Target, the enterobacterial glucosyltransferase WaaO (possibly one domain of it): MSAHYFNPQEMINKTIIFDERPAASVASSFHVSYGIDKNFLFGCGVSITSVLLHNNDVSFVFHVFIDAIPEADIQRLAQLAKSYRTCIQIHLVNCERLKALRRPKIGLLPCISVL

Starting nanobody: QVQLQESGGGLVAAGGSLRLSCAASGNIDYIERMGWYRQAPGKERELVASITSGGSPNYADSVKGRFTISRDNAKNTVYLAMASLKPEDTAVYYCAAIILYTDPDNPNVRVLERYWGQGTQVTVSS

Here is the predicted structure of the unmutated complex.
């Protein structure tokens, strides 16, 4: 279990977990992370789908780091996890604390540069 | 919904002892970790001690050897035994827990979330 939920410096407030993986593949999963805002959720879903289609013999855990997510998009990610028998974790992060600490990574989100 | 309730704070003379308790209640599948933070006036909230479900404690350097954290998993309760108290230990002490629960509206969804108590005042007089 991860200590970064207990330490405020790690910036994760809540994680919503959709784990549809076959039990046998859980221990050997690759982890893929996305730091986005709500405007990139569709592109994130397309990217997850592309990874799954091009790597159908690989087990994944997809991590979506975002400050707020609409309920409809939560449901879309849940359905994606179910359809492809994968794991999607949505990490709700404190974007304001991240802005105070450092500059965001180029190409993902201005306020989320974790991972 | 999960609630954390602290108790056991108060006023104590320097060199004295106090024991804090925090009980978790509500929609709980599993408590991965419980612990204590404190916040003195004008300072940021800081970790004091934590303990995993397996009983592995962790302490801030400033309290090592004086404070002991323990946990009763059957009661979903964490304790902080504080000894050799100093005026600089004066703060509001907050219970925190990392809790896994099942979404009541979506039974196939699990959520891992950090919860906070409302705090209990500890005042150490010189």

The site centres on a target strand running from N13 to D19. The nanobody's CDR3 lies alongside it, with R110 and L112 making backbone hydrogen bonds to target I17 and T15, as in a β-sheet. Binder V109 rests against target F18, while V111 and E113 meet target K14.

Numbering is sequential along each chain, and each round mutates the best design so far, the incumbent. All structures and binding outcomes here are in silico predictions, not measurements.

## Round 1

E32Y/R114M is a poorer predicted binder than the starting design, and cannot be placed reliably on the target. In the parent, CDR1's E32 has no consistent contact and R114 only grazes target I12 and N13, so the contacts do not explain the decline.

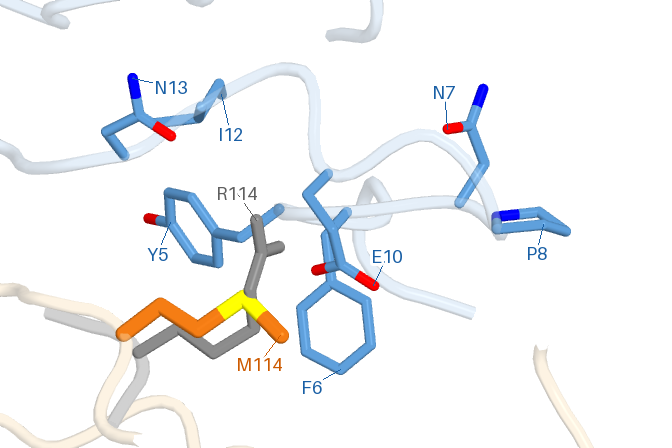
R114M near target E10, I12 and N13, with the old side chain gray, the new one orange and target residues blue. Throughout, dashed lines are the polar contacts of just the one model drawn; the description keeps to bonds found in a majority of the models.

## Round 2

Y30R/R33Y/E113D underperforms badly in silico, with no dependable binding geometry. Neither CDR1 position engaged the target before. Aspartate may be too short to lie along target K14 as E113 does, but its effect is not isolated.

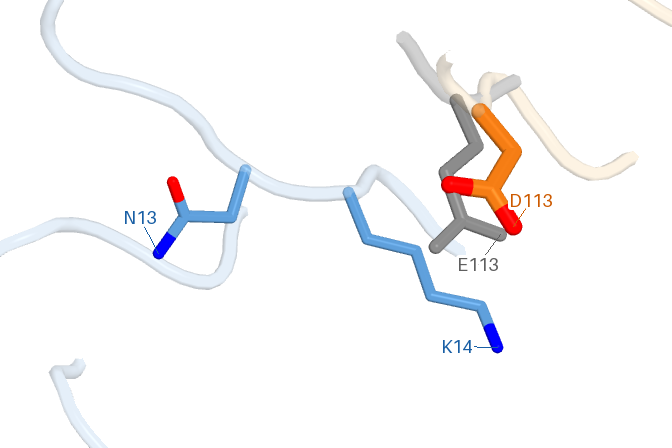
E113D beside target N13 and K14.

## Round 3

Y30F/I98Y leaves predicted binding about unchanged. Binder position 30 stays out of contact, while Y98, unlike isoleucine, brushes target Q9, E10 and I12. The nanobody shifts, and its R114 gains hydrogen bonds to the backbone of target E10 and N13, to no net benefit.

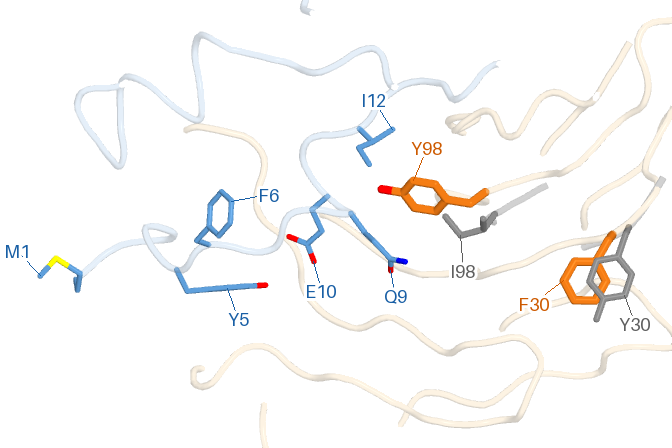
Y30F/I98Y with target Q9, E10 and I12.

## Round 4

I98Y/L112P is expected to be a much weaker binder, and its placement is uncertain. Since Y98 was tolerated in round 3, proline is the likelier cause. It lacks an amide hydrogen and restricts the backbone, which would disrupt the pairing of binder position 112 with target T15.

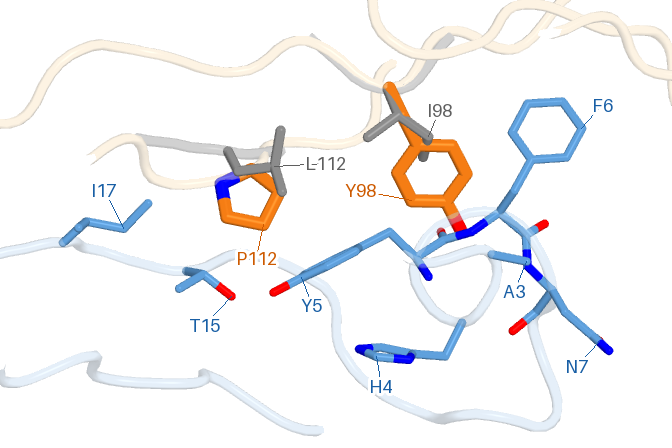
I98Y/L112P laid onto the earlier design's pose, with target F6, T15 and I17.

## Round 5

S50E/I98R/V109I outperforms the starting design in silico and becomes the incumbent. The nanobody repositions, and R98 lies against target Q9, where isoleucine had no lasting contact. I109 keeps valine's hydrophobic contact with target F18, and CDR2 position 50 stays off the interface. No one mutation can be credited.

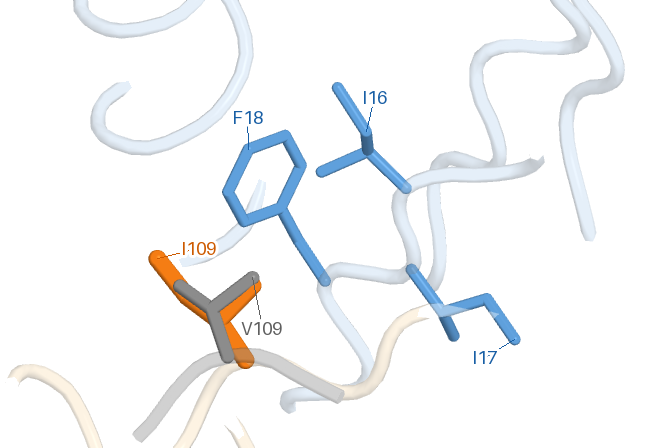
V109I beside target I16, I17 and F18.

## Round 6

V111T is a better predicted binder and is carried forward. Threonine keeps valine's branched shape but adds a hydroxyl, and it contacts target I16 as well as K14. Small size and some polarity may suit a spot between a hydrocarbon side chain and a lysine.

The whole nanobody also moves. Its N108 pairs with the backbone of target D19 and meets E20, its E44 forms a salt bridge with target R97, and its R98 leaves target Q9. Some of the gain may thus be indirect.

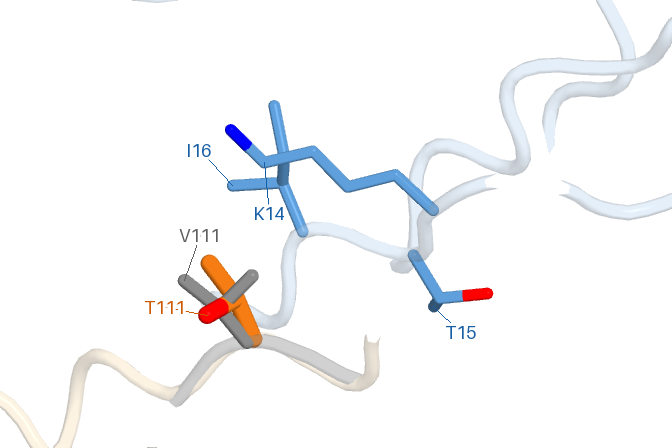
V111T beside target K14, T15 and I16.

## Round 7

N108H/R110N/R114K is expected to be a far weaker binder than the new incumbent. Backbone pairing survives, but N108's hydrogen bond to target E20, R110's salt bridge with target D19 and R114's hydrogen bond to the target Q9 backbone all disappear. Binder E113 also stops nestling against target K14. Pairing alone appears insufficient.

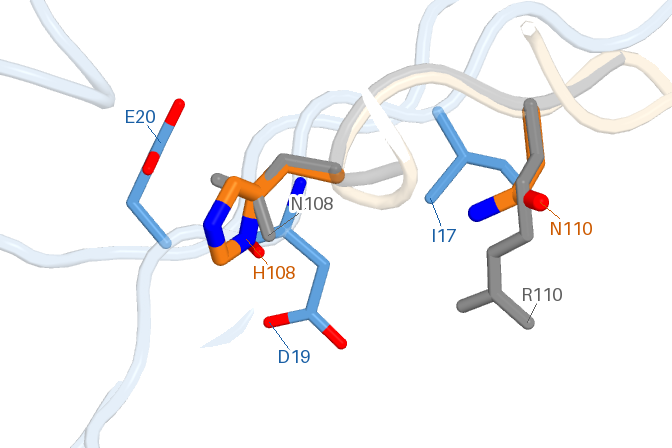
N108H and R110N with target I17, D19 and E20.

## Round 8

R110Y gives a poorer predicted binder. Tyrosine preserves the backbone bond and packing with target I17 but, being neutral, cannot form a salt bridge with D19. Elsewhere, binder R114 and W116 gain contacts with target Q9 and E10, while binder E44 loses target R97. This lone substitution suggests that arginine's bridge to D19 matters.

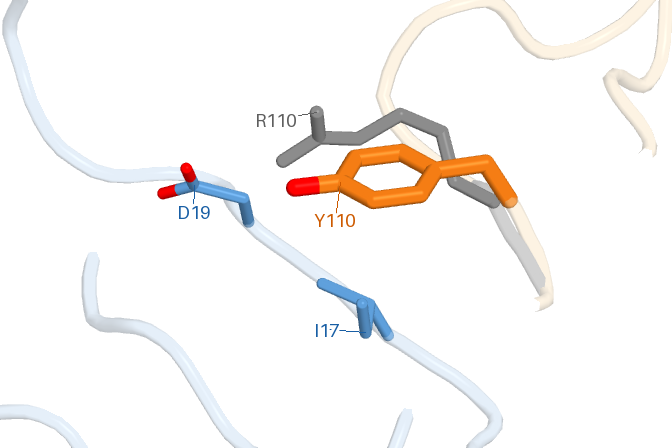
R110Y beside target I17 and D19.

## Round 9

With E113L, predicted binding is essentially level, and the incumbent stays. Leucine gives up glutamate's salt bridge with target K14 but still lies against it, plausibly along the lysine's hydrocarbon stem. Binder L112 gains packing with target T15 as T111 loses I16. This salt bridge seems dispensable.

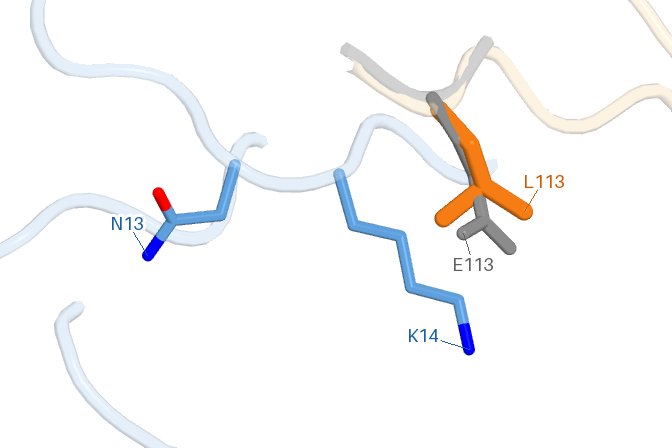
E113L beside target N13 and K14.

## Round 10

I109K/R110N/E113Q falls far behind in silico and has no reliable docked position. It puts a charge where isoleucine met target F18 and removes the charges that paired with target D19 and K14. Given rounds 8 and 9, the changes at 109 and 110 are the stronger suspects.

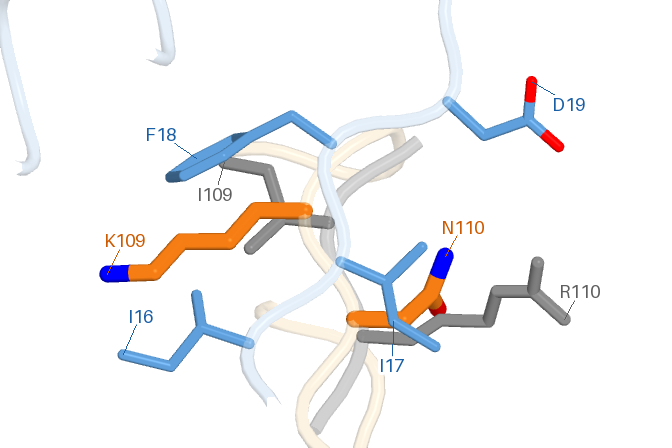
I109K and R110N with target F18 and D19.

## Round 11

R110L/T111N is a much poorer predicted binder, again without a trustworthy placement. Leucine cannot form a salt bridge with target D19, and asparagine lacks the branched shape that threonine presents to target K14 and I16. Both may contribute.

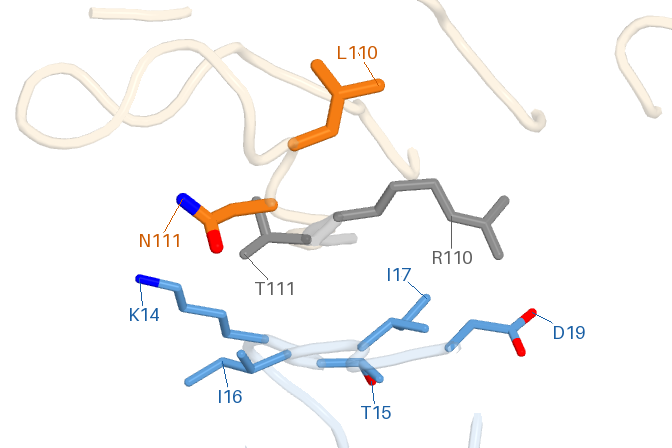
R110L/T111N laid onto the earlier design's pose, with target K14, I16, I17 and D19.

## Round 12

I109M performs about as well as the incumbent in silico and is not retained. Methionine covers target F18 as isoleucine does, suggesting some freedom in hydrophobic shape here. Binder E44 loses its salt bridge with target R97 at no evident cost.

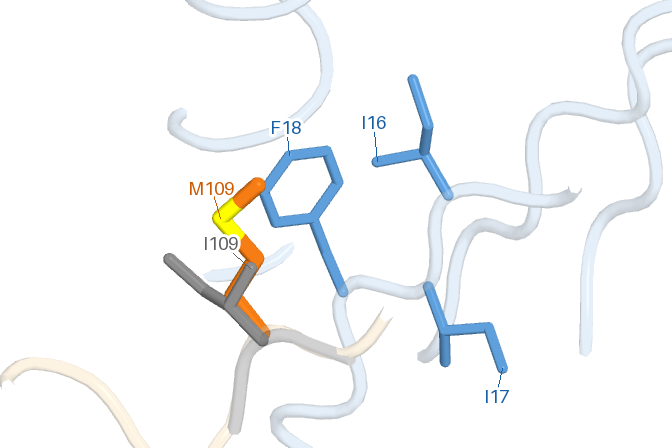
I109M beside target I16, I17 and F18.

## Round 13

N106D/I109V is expected to be a stronger binder and takes over as incumbent. Where CDR3's N106 had no persistent contact, aspartate forms a salt bridge with K82 on a target helix, despite sitting near the like charge of target E20. The restored valine still meets target F18, and binder E44 loses target R97. The new bridge is a plausible source of the gain, though the mutations are not separated.

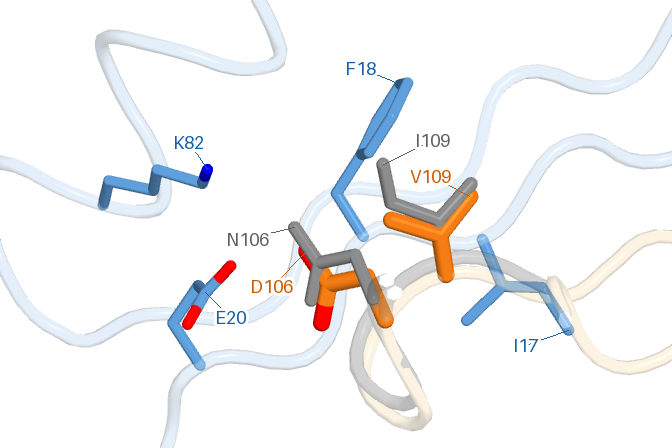
N106D/I109V with target F18, E20 and K82.

## Round 14

R110K/T111Q underperforms the incumbent by a wide margin in silico. Lysine keeps the charge and the contacts with target I17, yet misses the D19 salt bridge, perhaps for want of arginine's reach and forked tip. Q111 hydrogen-bonds to target K14 but loses I16, and binder E113 loses its bridge to K14.

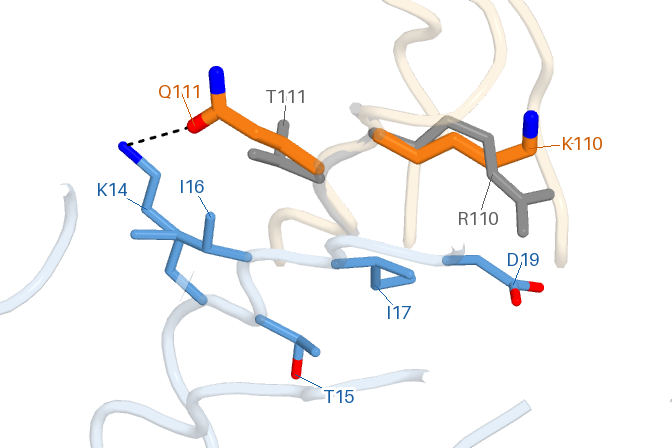
R110K/T111Q with target K14, I16, I17 and D19.

## Round 15

R110M/E113F is predicted to bind much more weakly, and no convincing complex emerges. Methionine offers target D19 no charge partner. Phenylalanine may be too bulky beside target K14, where leucine was tolerated, but its share of the loss is unknown.

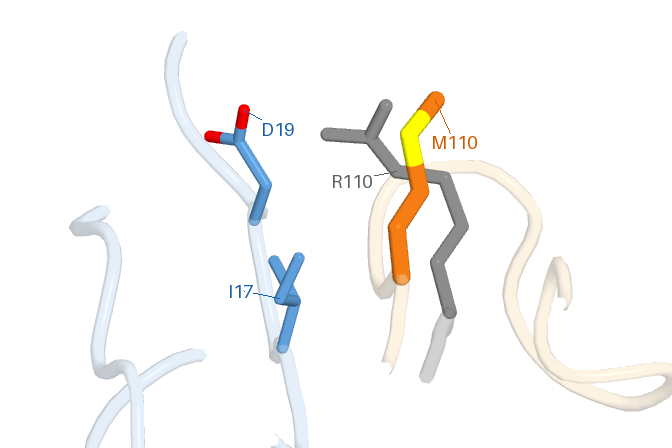
R110M laid onto the earlier design's pose, with target I17 and D19.

## Round 16

V109F/E113A/R114L is a poorer predicted binder. F109 contacts target I16 as well as F18, but A113 loses the salt bridge and scarcely reaches target K14. L114 keeps the backbone pairing with target N13 and rests against it, while losing the hydrogen bond to Q9. The added packing apparently does not cover these losses.

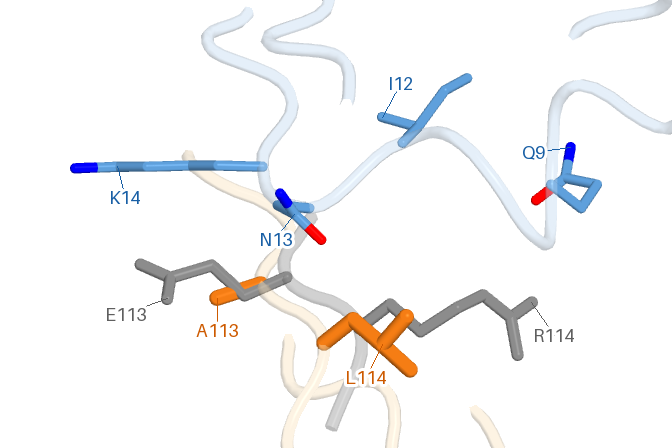
E113A and R114L with target Q9, N13 and K14.

## Round 17

D106N/N108L is expected to be a far weaker binder. Reverting binder position 106 removes the salt bridge with target K82. L108 retains the backbone bond to target D19 but loses asparagine's packing with D19 and E20 and its hydrogen bond to E20. Leucine is probably a poor match for this acidic patch.

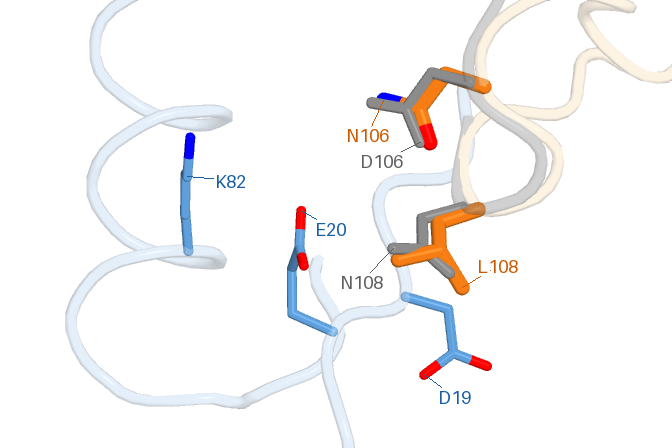
D106N/N108L with target D19, E20 and K82.

## Round 18

R114H makes little difference in silico, so the incumbent stands. Histidine keeps the pairing with target N13, trades the hydrogen bond to Q9's backbone for bonds to those of P8 and I12, and nestles among all these residues. Framework residues Y37, R45 and A96 gain contacts with target Q9 or E10, while binder E113 loses its bridge to target K14. A busier interface need not be a better one.

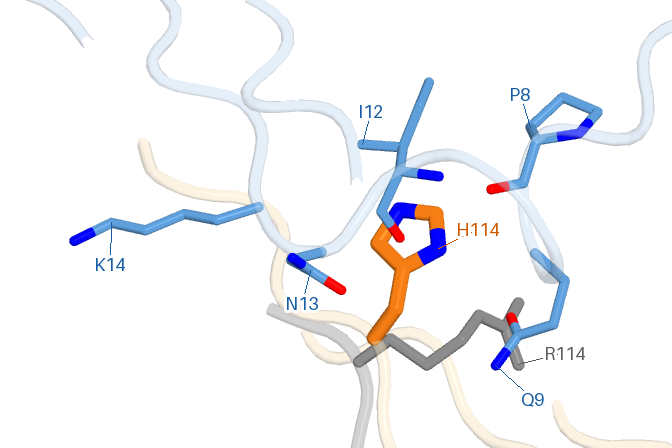
R114H among target P8, Q9, I12 and N13.

## What the target wants

The best design comes from round 13 and carries S50E/I98R/N106D/V111T. It has a confidently modelled interface and is a far better predicted binder than the start.

Final nanobody: QVQLQESGGGLVAAGGSLRLSCAASGNIDYIERMGWYRQAPGKERELVAEITSGGSPNYADSVKGRFTISRDNAKNTVYLAMASLKPEDTAVYYCAARILYTDPDDPNVRTLERYWGQGTQVTVSS

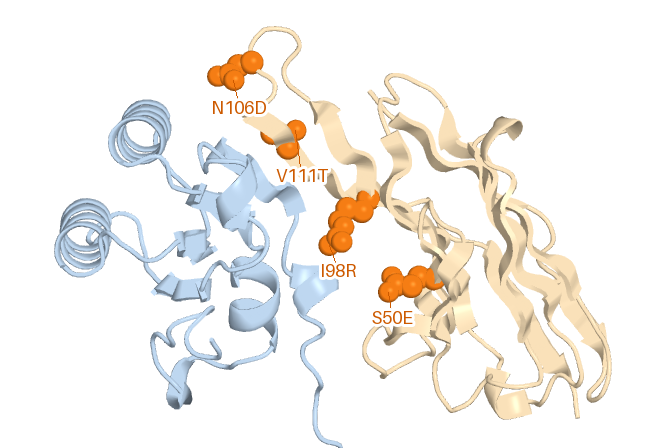
The final complex, with the target pale blue, the binder pale orange and side chains that differ from the start as orange spheres.

The predictions favor a CDR3 that extends the target's sheet, with the backbones of binder residues 108, 110, 112 and 114 paired to target D19, I17, T15 and N13. Framework Y37 adds a contact with target E10.

Among the binder's side chains, they favor arginine at 110 to reach target D19, and the small, branched threonine at 111 against target K14 and I16. Position 109 suits a hydrophobic residue such as valine, isoleucine or methionine against target F18. Aspartate at 106 facing target K82 and asparagine at 108 facing target E20 also appear useful, though neither is tested alone. There is more latitude at 113, where glutamate or leucine can lie along target K14, and at 114, where arginine or histidine can hydrogen-bond to the target backbone.

The predictions argue against replacing R110, since every variant that does so fares worse. On the weaker evidence of combined mutations, they also disfavor proline in the paired strand, a charge at 109 and larger amide side chains at 111.